# Editing an antibody against coiled-coil domain-containing protein 94

The target is coiled-coil domain-containing protein 94 from flowering plants (Mesangiospermae), possibly just one domain: MVRIMLPMSIRCNTCENCMCRGTKFNARKQEIPGETYMGIQIFRFYFKCNRCAAELTMRSDPQTADYIVGPEATRLNAEDEAAHEMIQPLQNLAL

The starting binder is an antibody Fv: VH: QVQLVQSGAEVRKPGASVTVSCKTSGYTFTRFLVVWVRQAPGQGLEWMGVIHPLNGKTYFAQKFKGRVTLTRDTSTSTVFMELSSLRSDDTAIYYCARLRNDSYPSDPDALQNFWGQGTLVTVSS VL: DIVMTQSPLSLPVTPGEAASISCRSSQSLLQSNGKNLLDWYLQKPGQSPQLLIYLASNRATGVPHRFSGSGSGTEFTLKISRVEAEDVGVYYCMQLSEPPTFGQGTKVEIK

A model of the two together, with the target as the first chain:
């Protein structure tokens, strides 16, 4: 288990709870065996909605140096975040 | 339009170092990986390493670890490849390339690679 | 390292003929998301390489529809349905999972 901060705001697709960028979670970090991109390791994070406890996922994306939310949540519009900050990789936001 | 322009040809003696620059334009520099590939005379392509310009992180082929350094300057949208402890078998054309990014499927330029013109590095005594 | 093996290494063709190039990897390139991390390149005489096919079967932007890619796991094929004079050059497959490695190249030329 690792502590992470969301690099973006998301909405849980189960209960519609919004979780803001910077919200802290305890997550299970998974190294996907034998899966790299250009030798760069791909990680998947499993964490829970802080309202309904539905399982949410997020995956590192070596191509963008960013993260992709899984189908269990929806990334909210950058307009809600004032869209000016550089997005840090989740792994780099360790507590 | 996406363009990568490399620095000119270099001649070096064994044991020296060389730096090749790769100046990019026409796209958001921090959104795409840049790779370095070389080709010795009459030979095939050989992958050397990759840098992500957003965070400066790098990864190298095992053959080149310890001898190659990739850096970038985001203010000039330029990537630099330094190869040290040169040997005669390092004589090759060195290419930089901006790779495609599958995270932007609606951008036609994101679904293509763009290459520099190549830089001949000759290592001879 | 993943070894990429191409065949044939030399492919003389008559314009208008179909051409087929195979590429075998020493390990599966299929990832858990269903994608095969295999790209195809063409290097025309005196030019930088150019991407033709990415992720085994997708044509890169600007690539003619006569080029197609297929295969999965360890076996991949690039096909040219009707070879044109501008298609001459060396074709490479490349895996992009572990540290990337290229195949040896297949030289396509007009006979």
């Amino acid at each position: 288990m690792v502590r992470i901060m969301l690099p973006m705001s998301i909405r849980c697709n189960t209960c519609e709870n919004c979780m803001c960028r910077g919200t802290k979670f305890n997550a299970r970090k998974q190294e996907i065996p034998g899966e790299t991109y250009m030798g760069i390791q791909i990680f998947r994070f499993y964490f829970k909605c802080n309202r309904c406890a539905a399982e949410l996922t997020m995956r590192s994306d070596p191509q963008t140096a960013d993260y992709i939310v899984g189908p269990e949540a929806t990334r909210l519009n950058a307009e809600d975040e004032a869209a000016h900050e550089m997005i840090q990789p989740l792994q780099n936001l360790a507590l | 339009q996406v363009q990568l322009v490399q620095s000119g040809a270099e001649v070096r003696k064994p044991g020296a170092s060389v730096t090749v620059s790769c100046k990019t334009s026409g796209y958001t520099f921090t959104r795409f990986l840049v790779v370095w590939v070389r080709q010795a005379p009459g030979q095939g392509l050989e992958w050397m390493g990759v840098i992500h310009p957003l965070n400066g992180k790098t990864y190298f082929a095992q053959k080149f670890k310890g001898r190659v350094t990739l850096t970038r300057d985001t203010s000039t949208s330029t990537v630099f490849m330094e190869l040290s402890s040169l040997r005669s078998d390092d004589t090759a054309i060195y290419y930089c390339a901006r790779l495609r990014n599958d995270s932007y499927p609606s951008d036609p330029d994101a679904l293509q690679n763009f290459w520099g013109q190549g830089t001949l590095v000759t290592v001879s005594s | 390292d993943i070894v990429m093996t191409q065949s044939p290494l030399s492919l003389p063709v008559t314009p208008g003929e179909a051409a087929s190039i195979s590429c075998r990897s020493s390990q599966s390139l299929l990832q858990s998301n269903g994608k095969n991390l295999l790209d195809w390149y063409l290097q025309k005489p005196g030019q930088s390489p150019q991407l033709l096919i990415y992720l085994a079967s997708n044509r890169a932007t600007g690539v003619p529809h006569r080029f197609s890619g297929s295969g999965s796991g360890t076996e991949f094929t690039l096909k040219i349905s009707r070879v044109e004079a501008e298609d001459v050059g060396v074709y490479y497959c490349m895996q992009l999972s572990e540290p990337p490695t290229f195949g040896q190249g297949t030289k396509v030329e007009i006979k």

The site includes two stretches of strand and loop, E35 to I40 and D61 to A65, plus a helical region around H84. The light chain lies mainly along the first stretch, while the heavy chain reaches all three areas. Numbering is sequential along each chain, and residues without a heavy-chain or light-chain label are the target's.

All structures and binding effects here come from a predictive model, not from laboratory measurements. Each step edits the best design so far, the incumbent, and is judged against it.

## CDR-H2 and its surroundings

Problem 1. Heavy-chain K57 only grazes N92. What follows from K to S at position 57?

Solution. The design ranks worse. Serine makes no lasting target contact, but losing so faint a touch hardly explains the result.

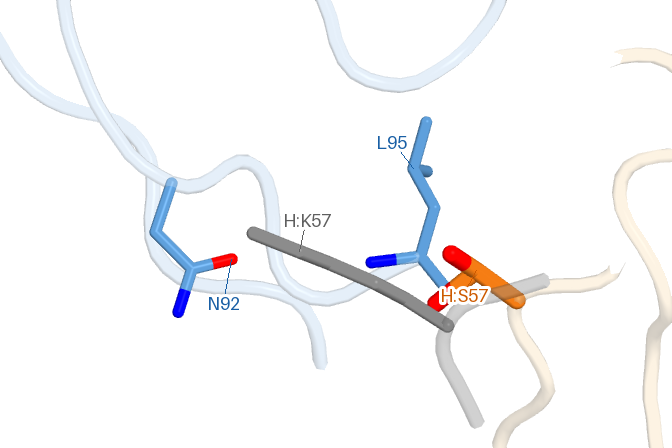
Heavy-chain K to S at position 57 near N92 and L95, with the old side chain gray, the new one orange and target residues blue. The close-ups each come from a single predicted structure, whose polar contacts are dashed; a bond that most other predictions lack is treated as absent in the text.

Problem 2. Heavy-chain L54 rests against A65 and M86, while light-chain L37 brushes T36 and Y37. What about L to M at heavy-chain position 54, with L to G at light-chain position 37?

Solution. The pair is predicted to impair binding. Methionine keeps only A65, and glycine has no stable contact. Light-chain Q31 also loses E35 and T36, and light-chain L96 loses Y37. Glycine may leave its neighbours unsupported, though either edit could be responsible.

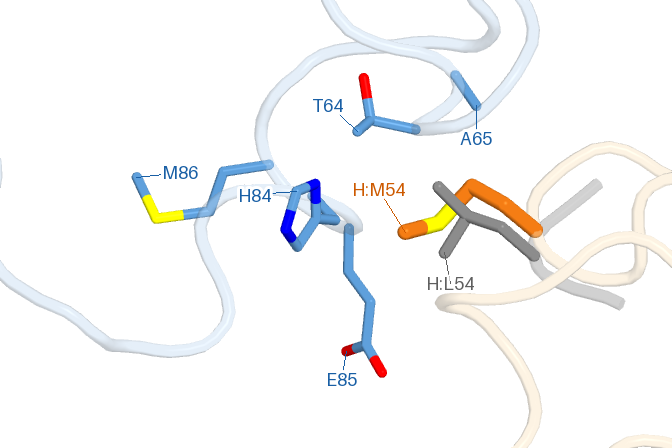
Heavy-chain L to M at position 54, near A65 and M86.

Problem 3. Heavy-chain H52 hydrogen-bonds to the Q63 backbone and lies against T64 and A65. How does H to E at position 52 fare?

Solution. It ranks far worse, and the model cannot place the binder reliably. A negative charge probably sits poorly beside backbone carbonyls and the nonpolar A65.

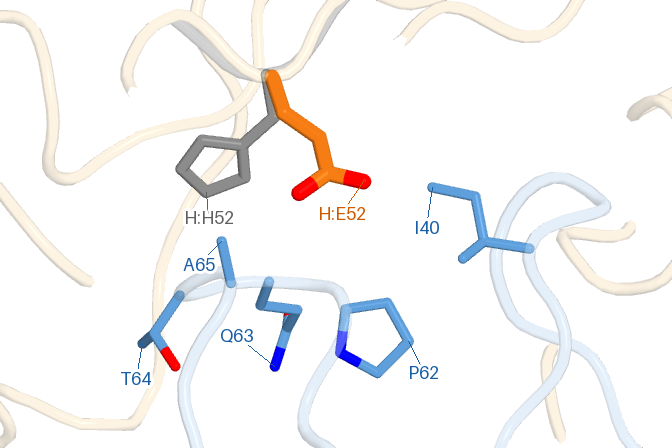
Heavy-chain H to E at position 52, overlaid on the incumbent's pose near Q63, T64 and A65.

## Around the target's M38

Problem 4. Heavy-chain R31 skims Q63. Light-chain L96 contacts Y37 and M38, bonding backbone to backbone with the latter. What comes of R to N at heavy-chain position 31 and L to I at light-chain position 96?

Solution. The ranking is about level, so the incumbent stays. Both new residues reproduce the old contacts, and light-chain E98 adds a backbone hydrogen bond to T36. Isoleucine plausibly supplies similar nonpolar bulk on the same backbone.

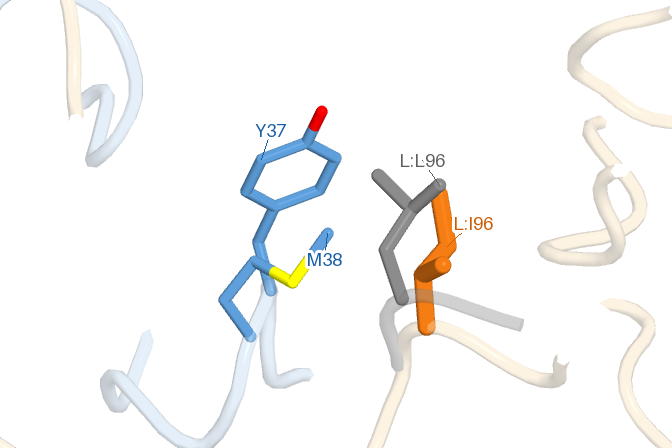
Light-chain L to I at position 96, beside Y37 and M38.

Problem 5. Heavy-chain Y59 lies against G39, and light-chain S32 hydrogen-bonds to E35 through backbone and side chain. What happens with Y to R at heavy-chain position 59 and S to F at light-chain position 32?

Solution. Predicted binding is essentially unchanged, and neither edit is kept. Arginine contacts I40, and phenylalanine's backbone bonds to that of G34. Heavy-chain V50 settles against M38 and light-chain L37 against Y37, so gains may offset losses.

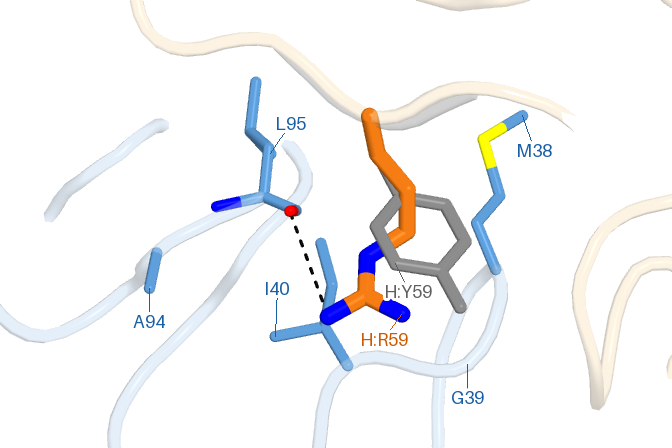
Heavy-chain Y to R at position 59 near G39 and I40, with the old binder overlaid on the new pose.

Problem 6. Heavy-chain V50 scarcely reaches M38. What does V to F at position 50 do?

Solution. It is predicted to improve binding and becomes the incumbent. The ring meets both M38 and I40, probably filling hydrophobic space that valine leaves open. Light-chain S32 shifts from E35 toward P33 and G34, and light-chain L96 loses Y37.

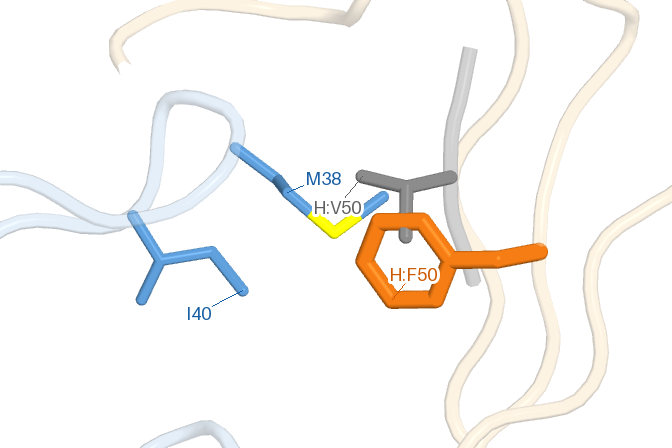
Heavy-chain V to F at position 50, beside M38 and I40.

## The Q63 loop and neighbouring patches

Problem 7. Heavy-chain D102, in CDR-H3, lies against Q63 and hydrogen-bonds to it through backbone and side chain. What is the effect of D to G at position 102?

Solution. By the model, the design is far less likely to bind, and no dependable pose emerges. Glycine removes the carboxylate and may also loosen the loop that presents the backbone bond.

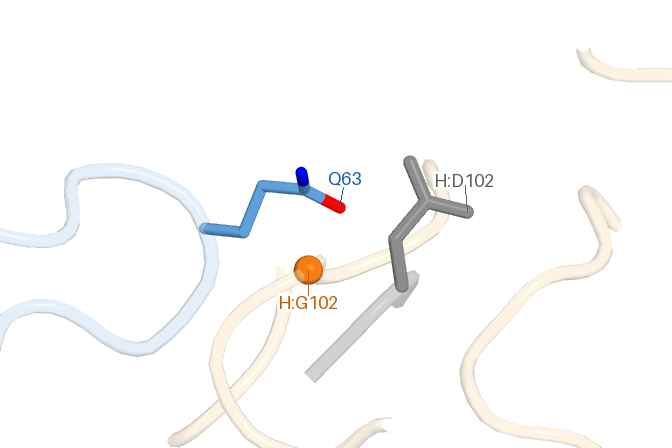
Heavy-chain D to G at position 102, overlaid on the incumbent's pose beside Q63.

Problem 8. Heavy-chain N55 lightly touches A65, as light-chain P99 does M38 and G39. How do N to K at heavy-chain position 55 and P to L at light-chain position 99 compare?

Solution. They rank about the same and are set aside. Lysine reaches H84, while leucine remains as marginal as proline. Both positions seem peripheral.

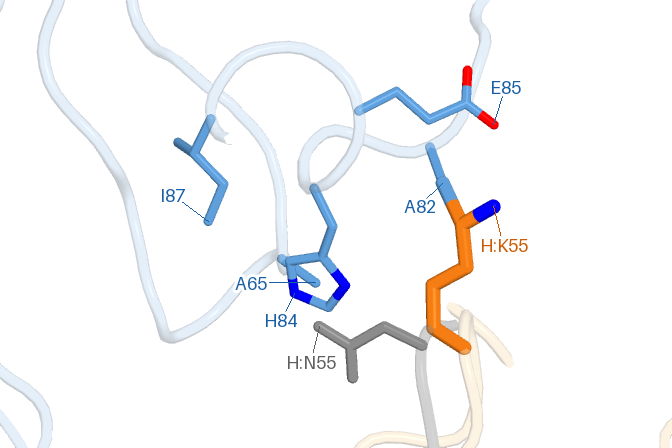
Heavy-chain N to K at position 55, near A65 and H84.

Problem 9. Heavy-chain F50 covers M38 and I40, and heavy-chain L54 now meets A65 and H84. What results from F to V at position 50 with L to G at position 54?

Solution. The edits are predicted to diminish binding greatly, leaving the pose uncertain. Shrinking both side chains probably strips hydrophobic contact from separate patches at once.

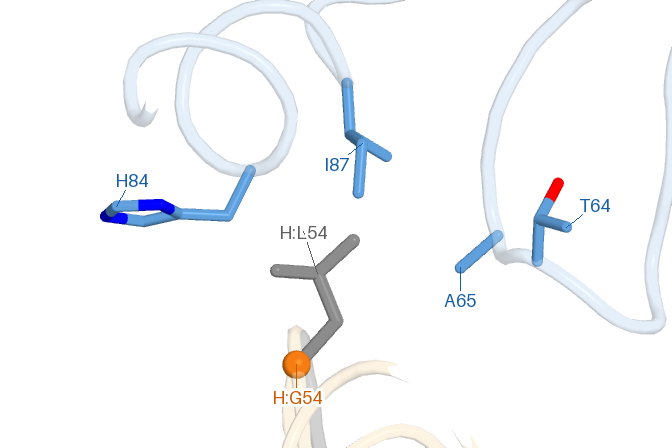
Heavy-chain L to G at position 54, overlaid on the incumbent's pose near A65 and H84.

Problem 10. Heavy-chain F50 contacts M38 and I40, while light-chain Q31 lies along E35 and hydrogen-bonds to the T36 backbone. What about F to Y at heavy-chain position 50, with Q to T at light-chain position 31?

Solution. This ranks far worse, with no trustworthy placement. Tyrosine may bury a hydroxyl among nonpolar groups, or threonine may fall short of T36. The step cannot separate these explanations.

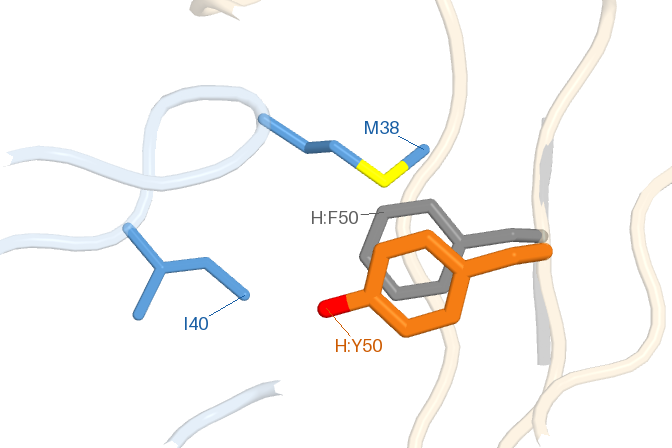
Heavy-chain F to Y at position 50, overlaid on the incumbent's pose beside M38 and I40.

Problem 11. Heavy-chain L54 sits against A65 and H84. How does L to G at position 54 do alone?

Solution. The model finds it less likely to bind. Glycine holds no lasting contact, and heavy-chain W47 loses M38, although heavy-chain H52 gains a hydrogen bond to the P62 backbone. Leucine's bulk evidently helps, and the milder drop than in step 9 suggests that heavy-chain F50 cushions its loss.

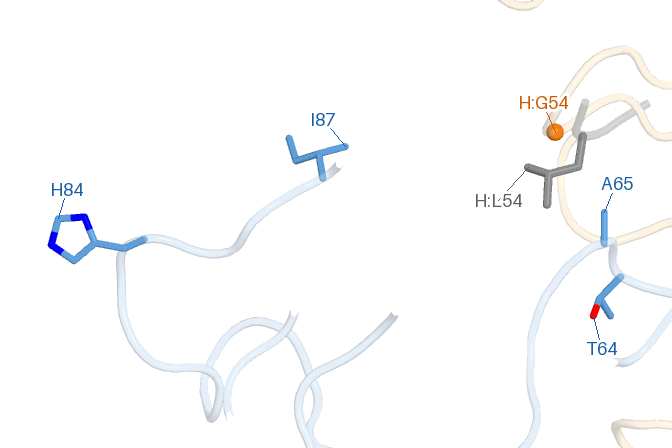
Heavy-chain L to G at position 54, near A65, H84 and I87.

Problem 12. Heavy-chain N101 touches Q63 and hydrogen-bonds to its backbone. Light-chain S32 rests on G34 and bonds to the P33 and G34 backbones. What follows from N to Y at heavy-chain position 101 and S to Q at light-chain position 32?

Solution. The pair is predicted to boost binding and becomes the incumbent. Tyrosine spans Q63 and T64 without the hydrogen bond, and glutamine keeps only the G34 contacts. Heavy-chain R31 and F32 close on T64, the former also bonding to the A65 backbone. Heavy-chain H52 loses its Q63 bond and T64 contact, and heavy-chain D102 lies less snugly against Q63. Broader coverage of T64 may explain the gain, but neither edit is tested alone.

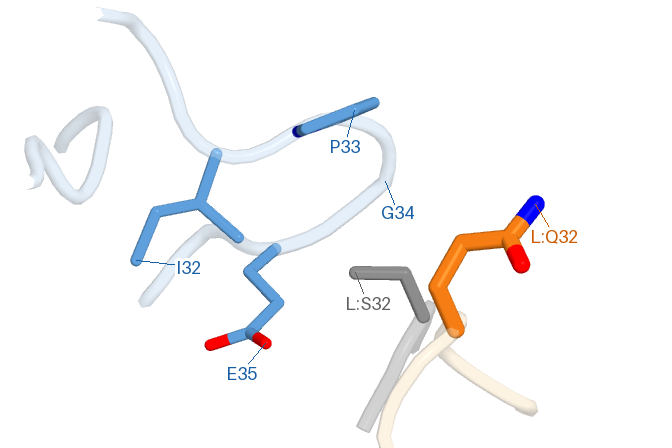
Light-chain S to Q at position 32, beside P33, G34 and E35.

## CDR-H1 and nearby loops

Problem 13. Heavy-chain L33 leans on Y37. Light-chain Q31 contacts E35 and hydrogen-bonds to both backbone and side chain of T36. What comes of L to M at heavy-chain position 33 and Q to N at light-chain position 31?

Solution. The design ranks far worse, and its pose is unresolved. Asparagine, like threonine earlier, may be too short for T36, though methionine could also fit Y37 poorly.

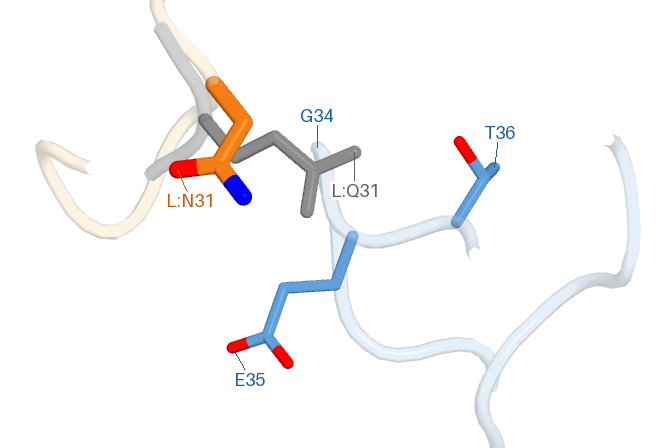
Light-chain Q to N at position 31, overlaid on the incumbent's pose near E35 and T36.

Problem 14. Heavy-chain L33 contacts Y37, and heavy-chain Y101 covers Q63 and T64. What happens with L to R at position 33 and Y to Q at position 101?

Solution. The pair is predicted to impair binding severely, with no convincing pose. Arginine may bring charge into a nonpolar contact, while glutamine lacks tyrosine's broad face. Their shares are unknown.

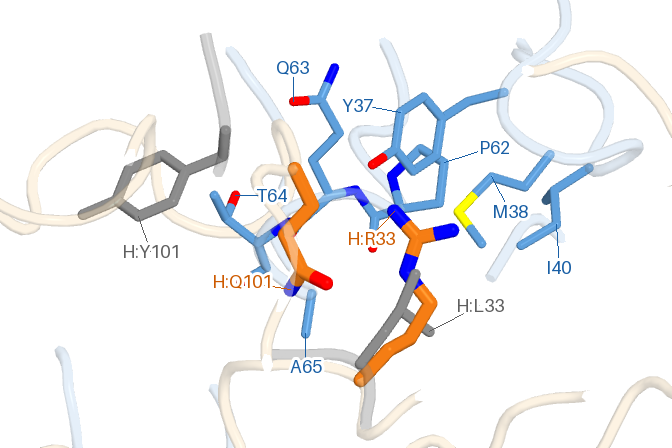
Heavy-chain L to R at position 33 and Y to Q at position 101, overlaid on the incumbent's pose near Y37, Q63 and T64.

Problem 15. Heavy-chain T30 brushes A65 and E85. What does T to A at position 30 do?

Solution. The ranking hardly moves, and the incumbent stands. Alanine still grazes A65, heavy-chain Y104 gains a hydrogen bond to R75, and heavy-chain L54 loses its contact with I87. The threonine side chain appears dispensable.

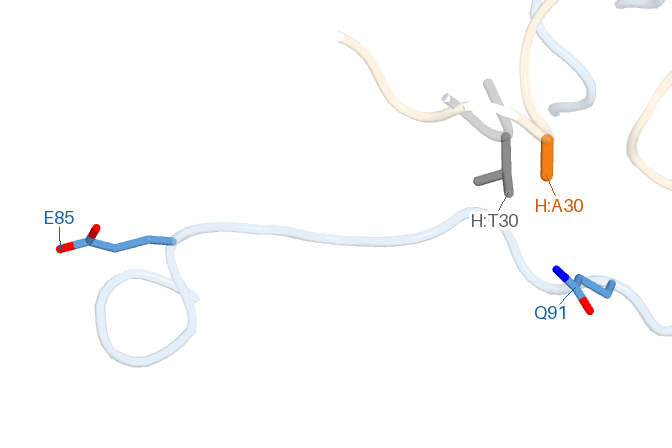
Heavy-chain T to A at position 30, near E85 and Q91.

## What this target wants

The best design comes from step 12, carrying heavy-chain F50 and Y101 and light-chain Q32. It ranks far better than the start, with a moderately confident predicted interface: VH: QVQLVQSGAEVRKPGASVTVSCKTSGYTFTRFLVVWVRQAPGQGLEWMGFIHPLNGKTYFAQKFKGRVTLTRDTSTSTVFMELSSLRSDDTAIYYCARLRYDSYPSDPDALQNFWGQGTLVTVSS VL: DIVMTQSPLSLPVTPGEAASISCRSSQSLLQQNGKNLLDWYLQKPGQSPQLLIYLASNRATGVPHRFSGSGSGTEFTLKISRVEAEDVGVYYCMQLSEPPTFGQGTKVEIK

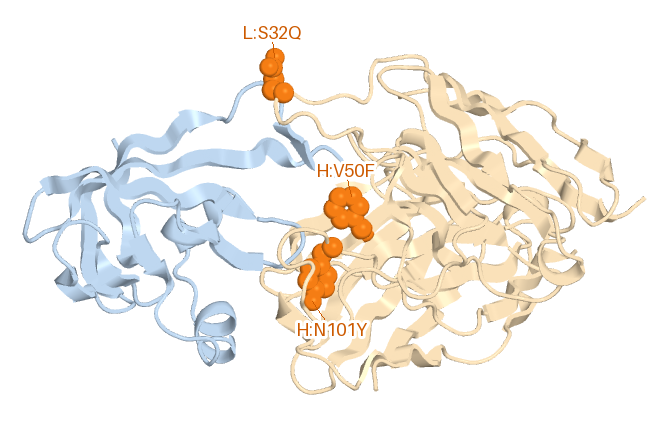
The final complex, with the target pale blue, the binder pale orange and side chains that differ from the start as orange spheres.

The predictions favor hydrophobic cover for M38 and I40, with phenylalanine at heavy-chain position 50, supported at M38 by heavy-chain L99 and light-chain L96 and P100. They also favor leucine's bulk at heavy-chain position 54, facing the helical region. Around Q63 to A65, they favor heavy-chain D102 for hydrogen bonding and heavy-chain H52 for close contact.

Paired edits give weaker support for an aromatic ring at heavy-chain position 101, leucine at heavy-chain position 33 against Y37, and the reach of light-chain Q31 toward T36. Light-chain positions 32, 96 and 97 bond to the target through their backbones, and the first two seem to accept other side chains.

The predictions argue against glutamate at heavy-chain position 52, glycine at heavy-chain positions 54 or 102, and serine at heavy-chain position 57. More tentatively, they discourage tyrosine at heavy-chain position 50, methionine or arginine at heavy-chain position 33, and a shorter side chain at light-chain position 31.